# Mutating a helical minibinder against LolB

A phenylalanine lies exposed on a β-strand of LolB, an outer-membrane lipoprotein from Polaromonas vacuolata, with arginines nearby and a proline and an isoleucine in a neighboring loop. A 74-residue minibinder was modelled against this surface. All structures and outcomes here were computed rather than measured, and real binding may differ.

Target sequence: MSRRSLAFAGLVSSALIMSGCASTPTSINQQDQTDVWAGRLSLQIHSEPAQAFFAGFELRGNAQQGELSLTSPIGSTLGLMRWSPGQATLATGGEIKRYSSTDELIEKSTGAAIPLSALFDWLRGTNTVLSGWTADLSRQQDGRIDATRRSPAPLTQLRIVLNQ

Starting binder: MDEELLEKLIEIIELYKEWFGDNPDFDKAFFKNFYKSLEEDGVSKEIRKKILKAFKKLFPAISEYVDEILARNL

The binder presented two helices. From the first, L5 and L9 met the target's P73–I74 loop, while I12, Y16 and F20 gathered around the exposed phenylalanine, target F54. From the second, F26 lay along target Q44 to Q51, F30 touched target F54, and F34 and D41 returned to the loop. Each trial mutated the best binder so far, called the parent sequence.

## Trial 1: F to Y at position 20, F to H at 26, L to P at 38

Relative to the parent sequence, these mutations were predicted to strongly disfavor complex formation. Binder Y20 hydrogen-bonded to target S42 but left F54, and the smaller H26 no longer reached target I45 or Q51. Position 38 had hardly touched the target, but a proline there may have disturbed the second helix.

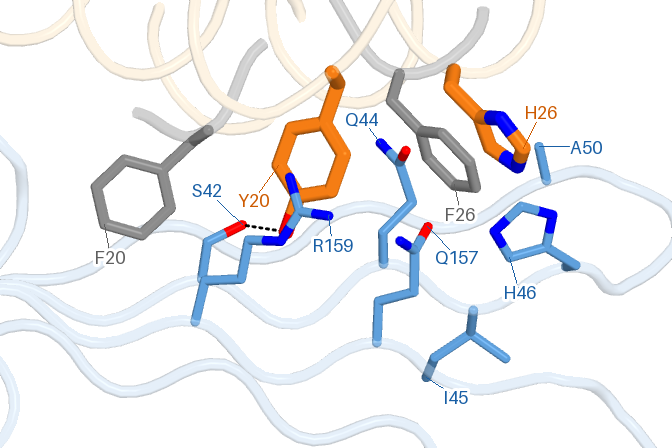
F to H at 26 and F to Y at 20 near target S42, Q44 and H46, with old side chains gray, new ones orange and target residues blue. These views use one predicted model apiece and draw its polar contacts as dashes; only those that persist from model to model count as bonds in the text.

## Trial 2: L to R at position 15, F to W at 26, S to P at 37

This variant showed a large loss in predicted affinity. Binder L15 had packed against target V161, whereas R15 brought a positive charge close to target R144. Binder W26, despite its size, lost target I45 and Q51. Proline again entered the second helix, and binder D41 lost its hydrogen bond to target S72.

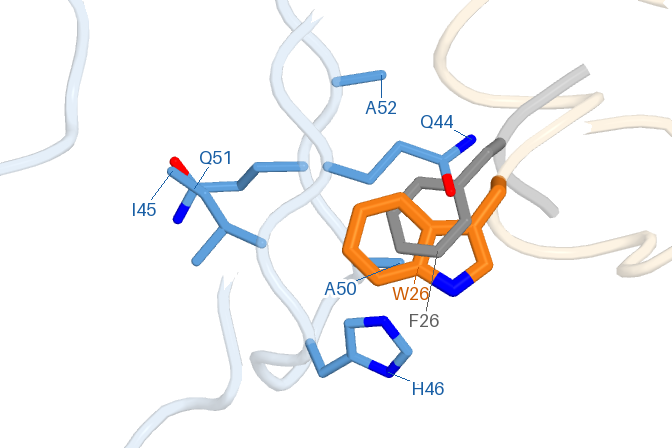
F to W at 26 beside target Q44, I45, H46 and A50.

## Trial 3: L to Y at position 15, D to R at 25, A to W at 29

The computed call was worse. Binder R25 gained a salt bridge to target E48 and a hydrogen bond to the S47 backbone, but such exposed polar contacts often repay little. Binder Y15 and W29 added bulk while keeping the same target partners, V161 and A52, and binder N33 lost its hydrogen bond to the A52 backbone.

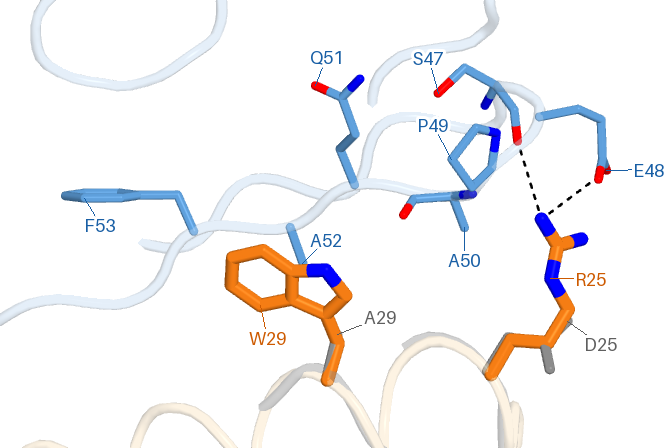
A to W at 29 and D to R at 25 near target S47, E48 and A52.

## Trial 4: F to I at position 20, F to K at 26, A to L at 29

This binder was predicted to be a hit comparable to the parent sequence, which was retained. Binder I20 kept only target F54, K26 held only target Q44, now with a hydrogen bond, and L29 grazed target A52. Binder L15 picked up target R40, and Y16 bonded to the target's L41 backbone, perhaps compensating. Neither replaced phenylalanine appeared indispensable.

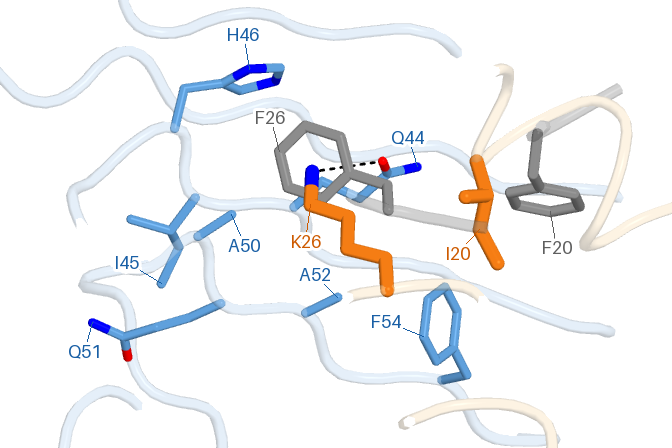
F to K at 26 and F to I at 20 with target Q44 and F54.

## Trial 5: L to I at position 9, F to M at 20, F to W at 34

The binder bearing these mutations badly underperformed the parent sequence in the prediction. It could not be placed reliably, so contacts offered no explanation. Binder L9 and F34 had both rested on target P73, and F20 on F54; reshaping them together may have spoiled the fit.

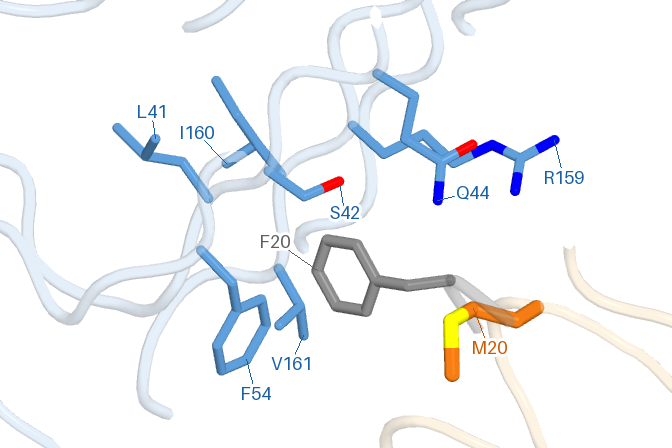
F to M at 20, laid onto the earlier pose near target S42, F54 and R159.

## Trial 6: D to S at position 22, A to G at 29, D to I at 41

These mutations seemed to weigh heavily against complex formation in the model. Binder I41 still touched target I74 but could not hydrogen-bond to S72. Binder G29, a poor helix former, lost target A52, while position 22 stayed out of contact. The second helix leaned further onto target I74 as the first lost contacts with I74, P73 and F54.

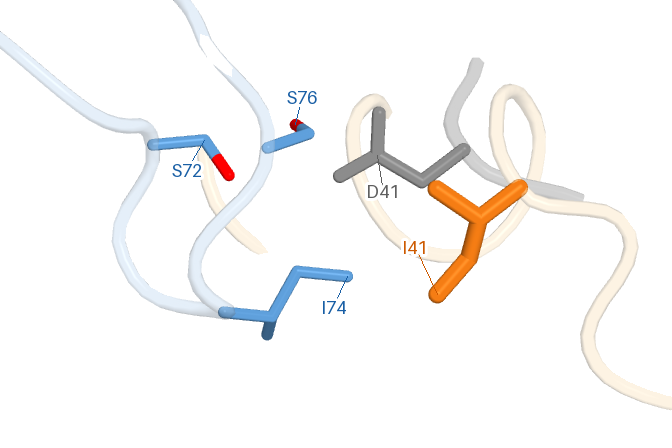
D to I at 41 beside target S72, I74 and S76.

## Trial 7: L to A at position 9, L to V at 15, A to Y at 29

Predicted affinity fell sharply. Binder A9 no longer reached target P73 and I74, nor V15 target V161. Binder Y29 added target Q51, which apparently could not make up for the hydrophobic packing given up by shortening the leucines.

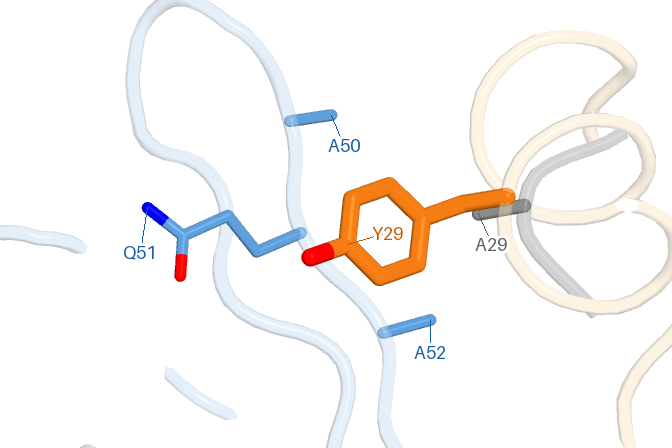
A to Y at 29 against target A50, Q51 and A52.

## Trial 8: F to R at position 20, F to H at 30, F to L at 34

The prediction came out worse. Binder R20 made no lasting contact, and H30 traded target F54 for A52 and a hydrogen bond to Q44, while L34 kept target P73. A salt bridge appeared between binder E11 and target R40, but stripping aromatic partners from target F54 probably cost more.

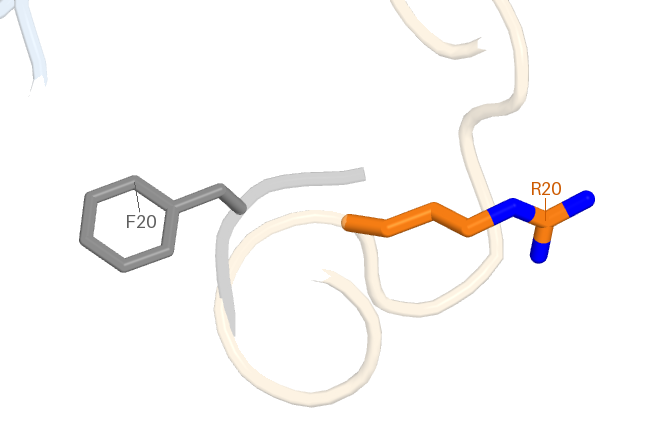
F to R at 20, with the old binder laid onto the new pose and no target residue near enough to draw.

## Trial 9: F to T at position 20, S to L at 37, D to W at 41

This was a far weaker predicted hit than the parent sequence, with no dependable binding mode to interpret. Threonine offered less surface for target F54, and tryptophan removed the carboxylate that had bonded to target S72. Together with binder L37, it may also have crowded that loop.

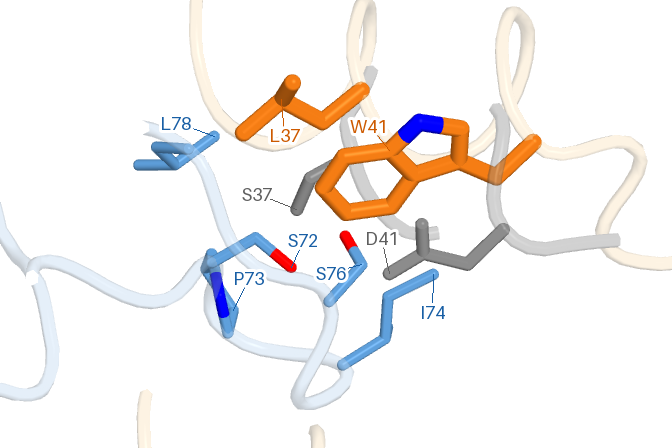
D to W at 41 and S to L at 37 by target S72, P73 and I74.

## Trial 10: L to E at position 9, F to I at 20, L to K at 38

The modelled binder fell far short of the parent sequence and found no convincing placement. Binder I20 had been tolerated in trial 4, so suspicion fell on the new charges. Both replaced leucines near the nonpolar target P73 and I74, where L9 had packed and L38 had only brushed.

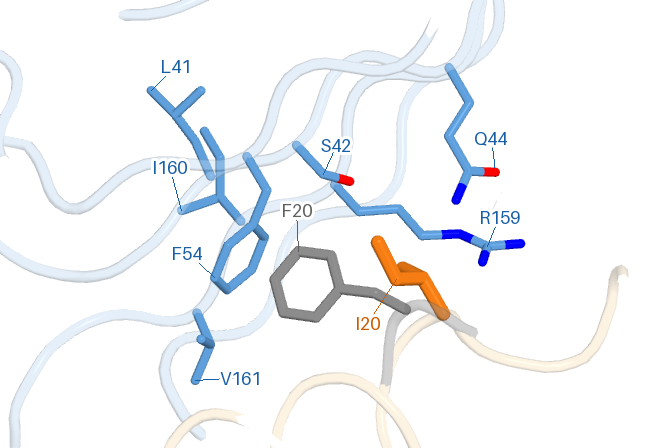
F to I at 20, laid onto the earlier pose near target S42, F54 and R159.

## Trial 11: K to V at position 8, F to H at 20, D to M at 41

Complex formation was predicted to be much less favorable. Binder H20 hydrogen-bonded to target S42, Q44 and R159 but left F54; such bonds must first pay for displacing water. Binder M41 kept target I74 without the bond to S72, and V8 lost a marginal contact with target P73.

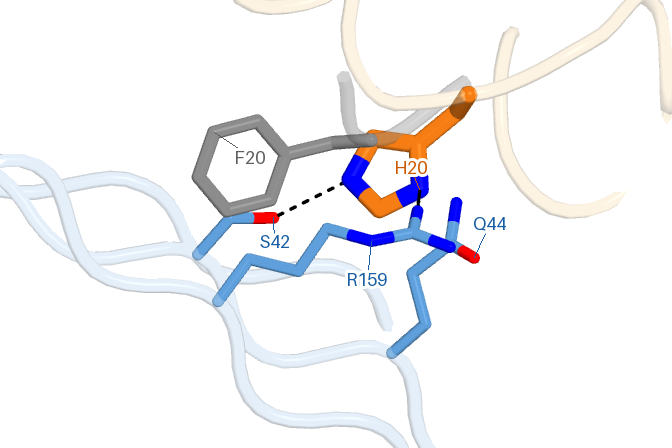
F to H at 20 with target S42, Q44 and R159, the old binder laid onto the new pose.

## Trial 12: L to Q at position 15, F to Y at 34, D to Y at 41

The variant lost predicted affinity. Binder Q15 gave up target V161 and only skimmed R40. Both tyrosines packed on target I74, but the bond to S72 went, and the first helix lost the same contacts as in trial 6. Extra hydrophobic bulk at this loop may have displaced it.

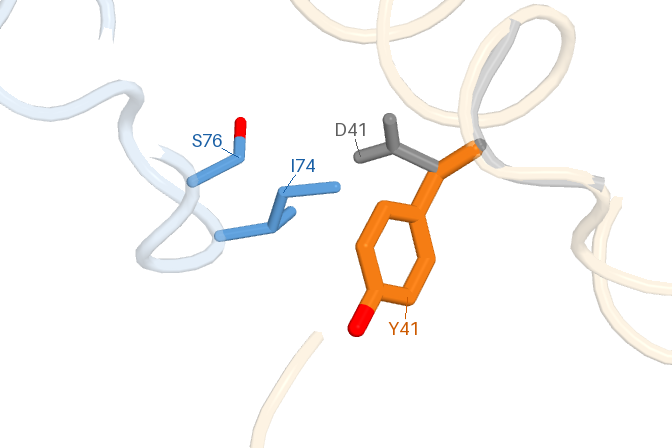
D to Y at 41 near target I74 and S76, the old binder laid onto the new pose.

## Trial 13: K to R at position 8, D to E at 25, A to I at 29

The computed call was better, and this variant became the parent sequence. The longer binder E25 packed on target A50, and I29 spanned A50 and A52, plausibly a good match for those small nonpolar side chains. Binder L15 gained target R40, while R8 made no persistent contact. The gain came despite losing the bond from binder N33 to target A52, and could not be assigned to one mutation.

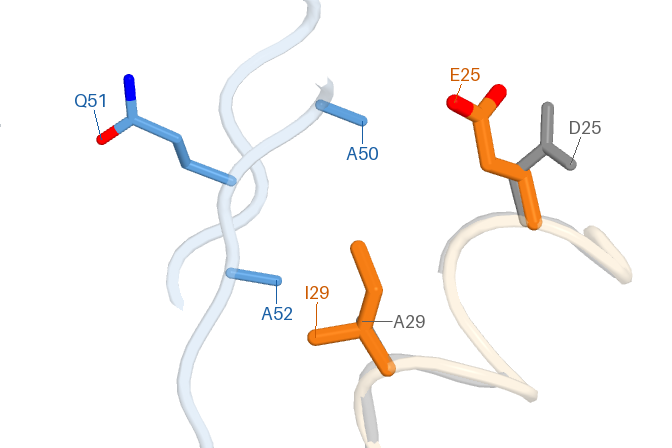
A to I at 29 and D to E at 25 against target A50, Q51 and A52.

## Trial 14: L to F at position 15, E to D at 25, F to M at 26

This binder was expected to be a weaker hit than its new parent sequence. Shortened again, binder D25 lost target A50, and M26 lost target I45 and A52. Binder F15 merely kept the leucine's target partners, R40 and V161, so thinner packing by the second helix was the likelier cause.

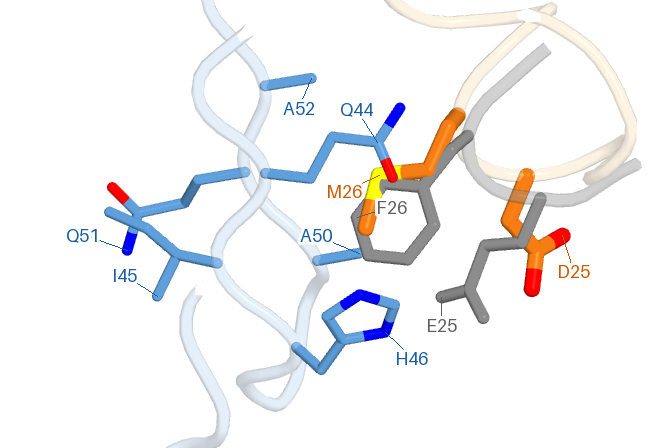
F to M at 26 and E to D at 25 near target Q44, H46 and A50.

## Trial 15: I to P at position 12, Y to G at 16, N to D at 23

The binder bearing these mutations outperformed the parent sequence in the prediction and replaced it. Binder P12 kept target R40 and F54 but lost P73. G16 gave up the tyrosine's hydrogen bond to target Q44 and most of its contact with F54, and D23 stayed clear of the target.

Proline and glycine usually weaken helices, but here the smaller residues may have let their neighbors settle closer. Binder E11 formed a salt bridge with target R40, and L15 reached target F54. Binder W19 left target R144 and lay across R40 to S42, F54 and R159 to V161, hydrogen-bonding through the backbone with R159.

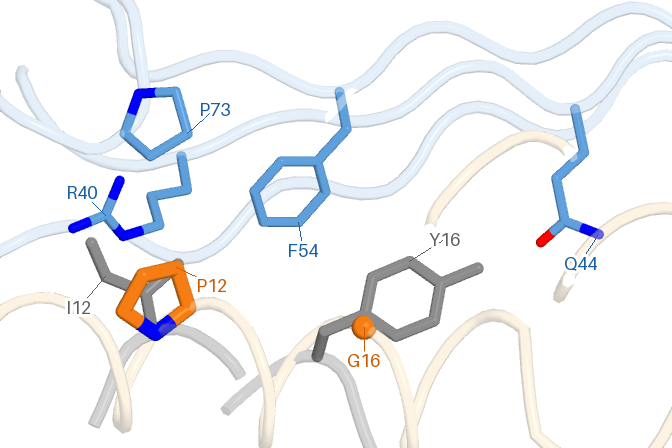
I to P at 12 and Y to G at 16 near target R40, Q44, F54 and P73.

## Trial 16: E to D at position 25, N to D at 33, F to R at 34

These mutations were predicted to strongly disfavor the complex, and no trustworthy arrangement emerged to show why. Arginine replaced the ring that had covered target P73, a likely liability. Binder D25 shortened the side chain that had reached target A50, and D33 introduced a charge where asparagine had grazed target A52.

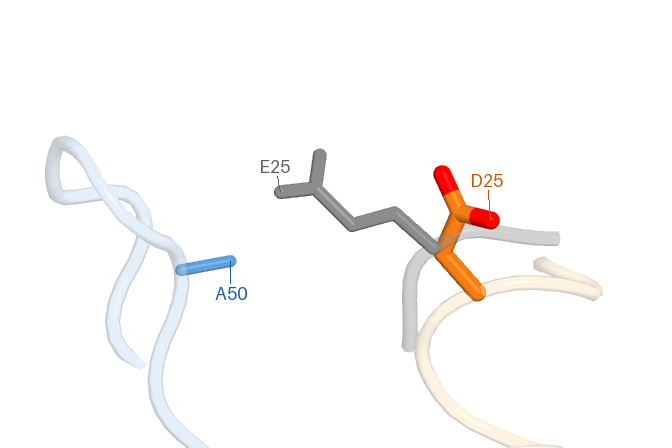
E to D at 25, laid onto the earlier pose beside target A50.

## Trial 17: G to Y at position 16, W to L at 19, N to Q at 33

Predicted affinity dropped, and the binder shifted on the target. Binder L19 kept only target V161 from the tryptophan's broad footprint, with F20 moving onto target L41 and R159. Binder Y16 regained target F54, and Q33 bonded to the target's A52 backbone, but E11 and P12 lost target R40. Either the missing indole or the restored tyrosine could have driven the shift.

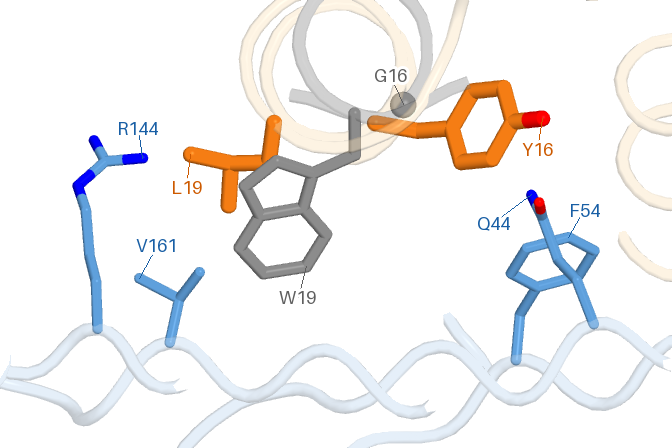
W to L at 19 and G to Y at 16 near target F54 and V161, the old binder laid onto the new pose.

## The resulting binder

The best design came from trial 15. It carried R8, E25 and I29 from trial 13, plus P12, G16 and D23, and was predicted to be far better than the start, with a confidently modelled interface.

Final binder: MDEELLERLIEPIELGKEWFGDDPEFDKIFFKNFYKSLEEDGVSKEIRKKILKAFKKLFPAISEYVDEILARNL

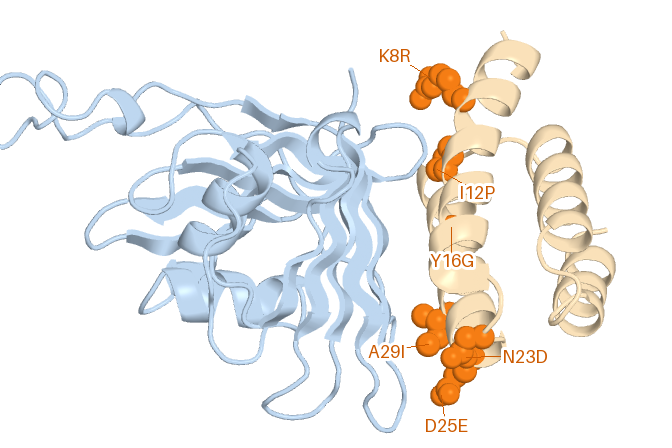
The whole final complex, with the target pale blue, the binder pale orange and side chains that differ from the start as orange spheres.

## What this target wants

Mutations always came in groups, so individual preferences remain inferences. The predictions favored nonpolar cover over target F54 and the adjoining strands, supplied by binder P12, L15, W19, F20 and F30. A broad tryptophan at 19 went well with small residues at 12 and 16. At 20, only isoleucine ever replaced phenylalanine without a predicted loss. At the rim, binder E11 and E18 complemented target R40 and R144.

At the target's P73–I74 loop, the predictions favored hydrophobic binder L5, L9, F34 and V43, with aspartate at 41 hydrogen-bonding to target S72 and S76. Along target Q44 to A52, they favored F26, a glutamate at 25 long enough to reach A50, and isoleucine at 29.

The computed results argued against proline in the second helix, charges at 9 or 34, and hydrophobic replacements for D41. They also discouraged replacing L15, especially with a positive charge near target R144, putting glycine or a large aromatic at 29, and trading packing on target F54 for polar contacts.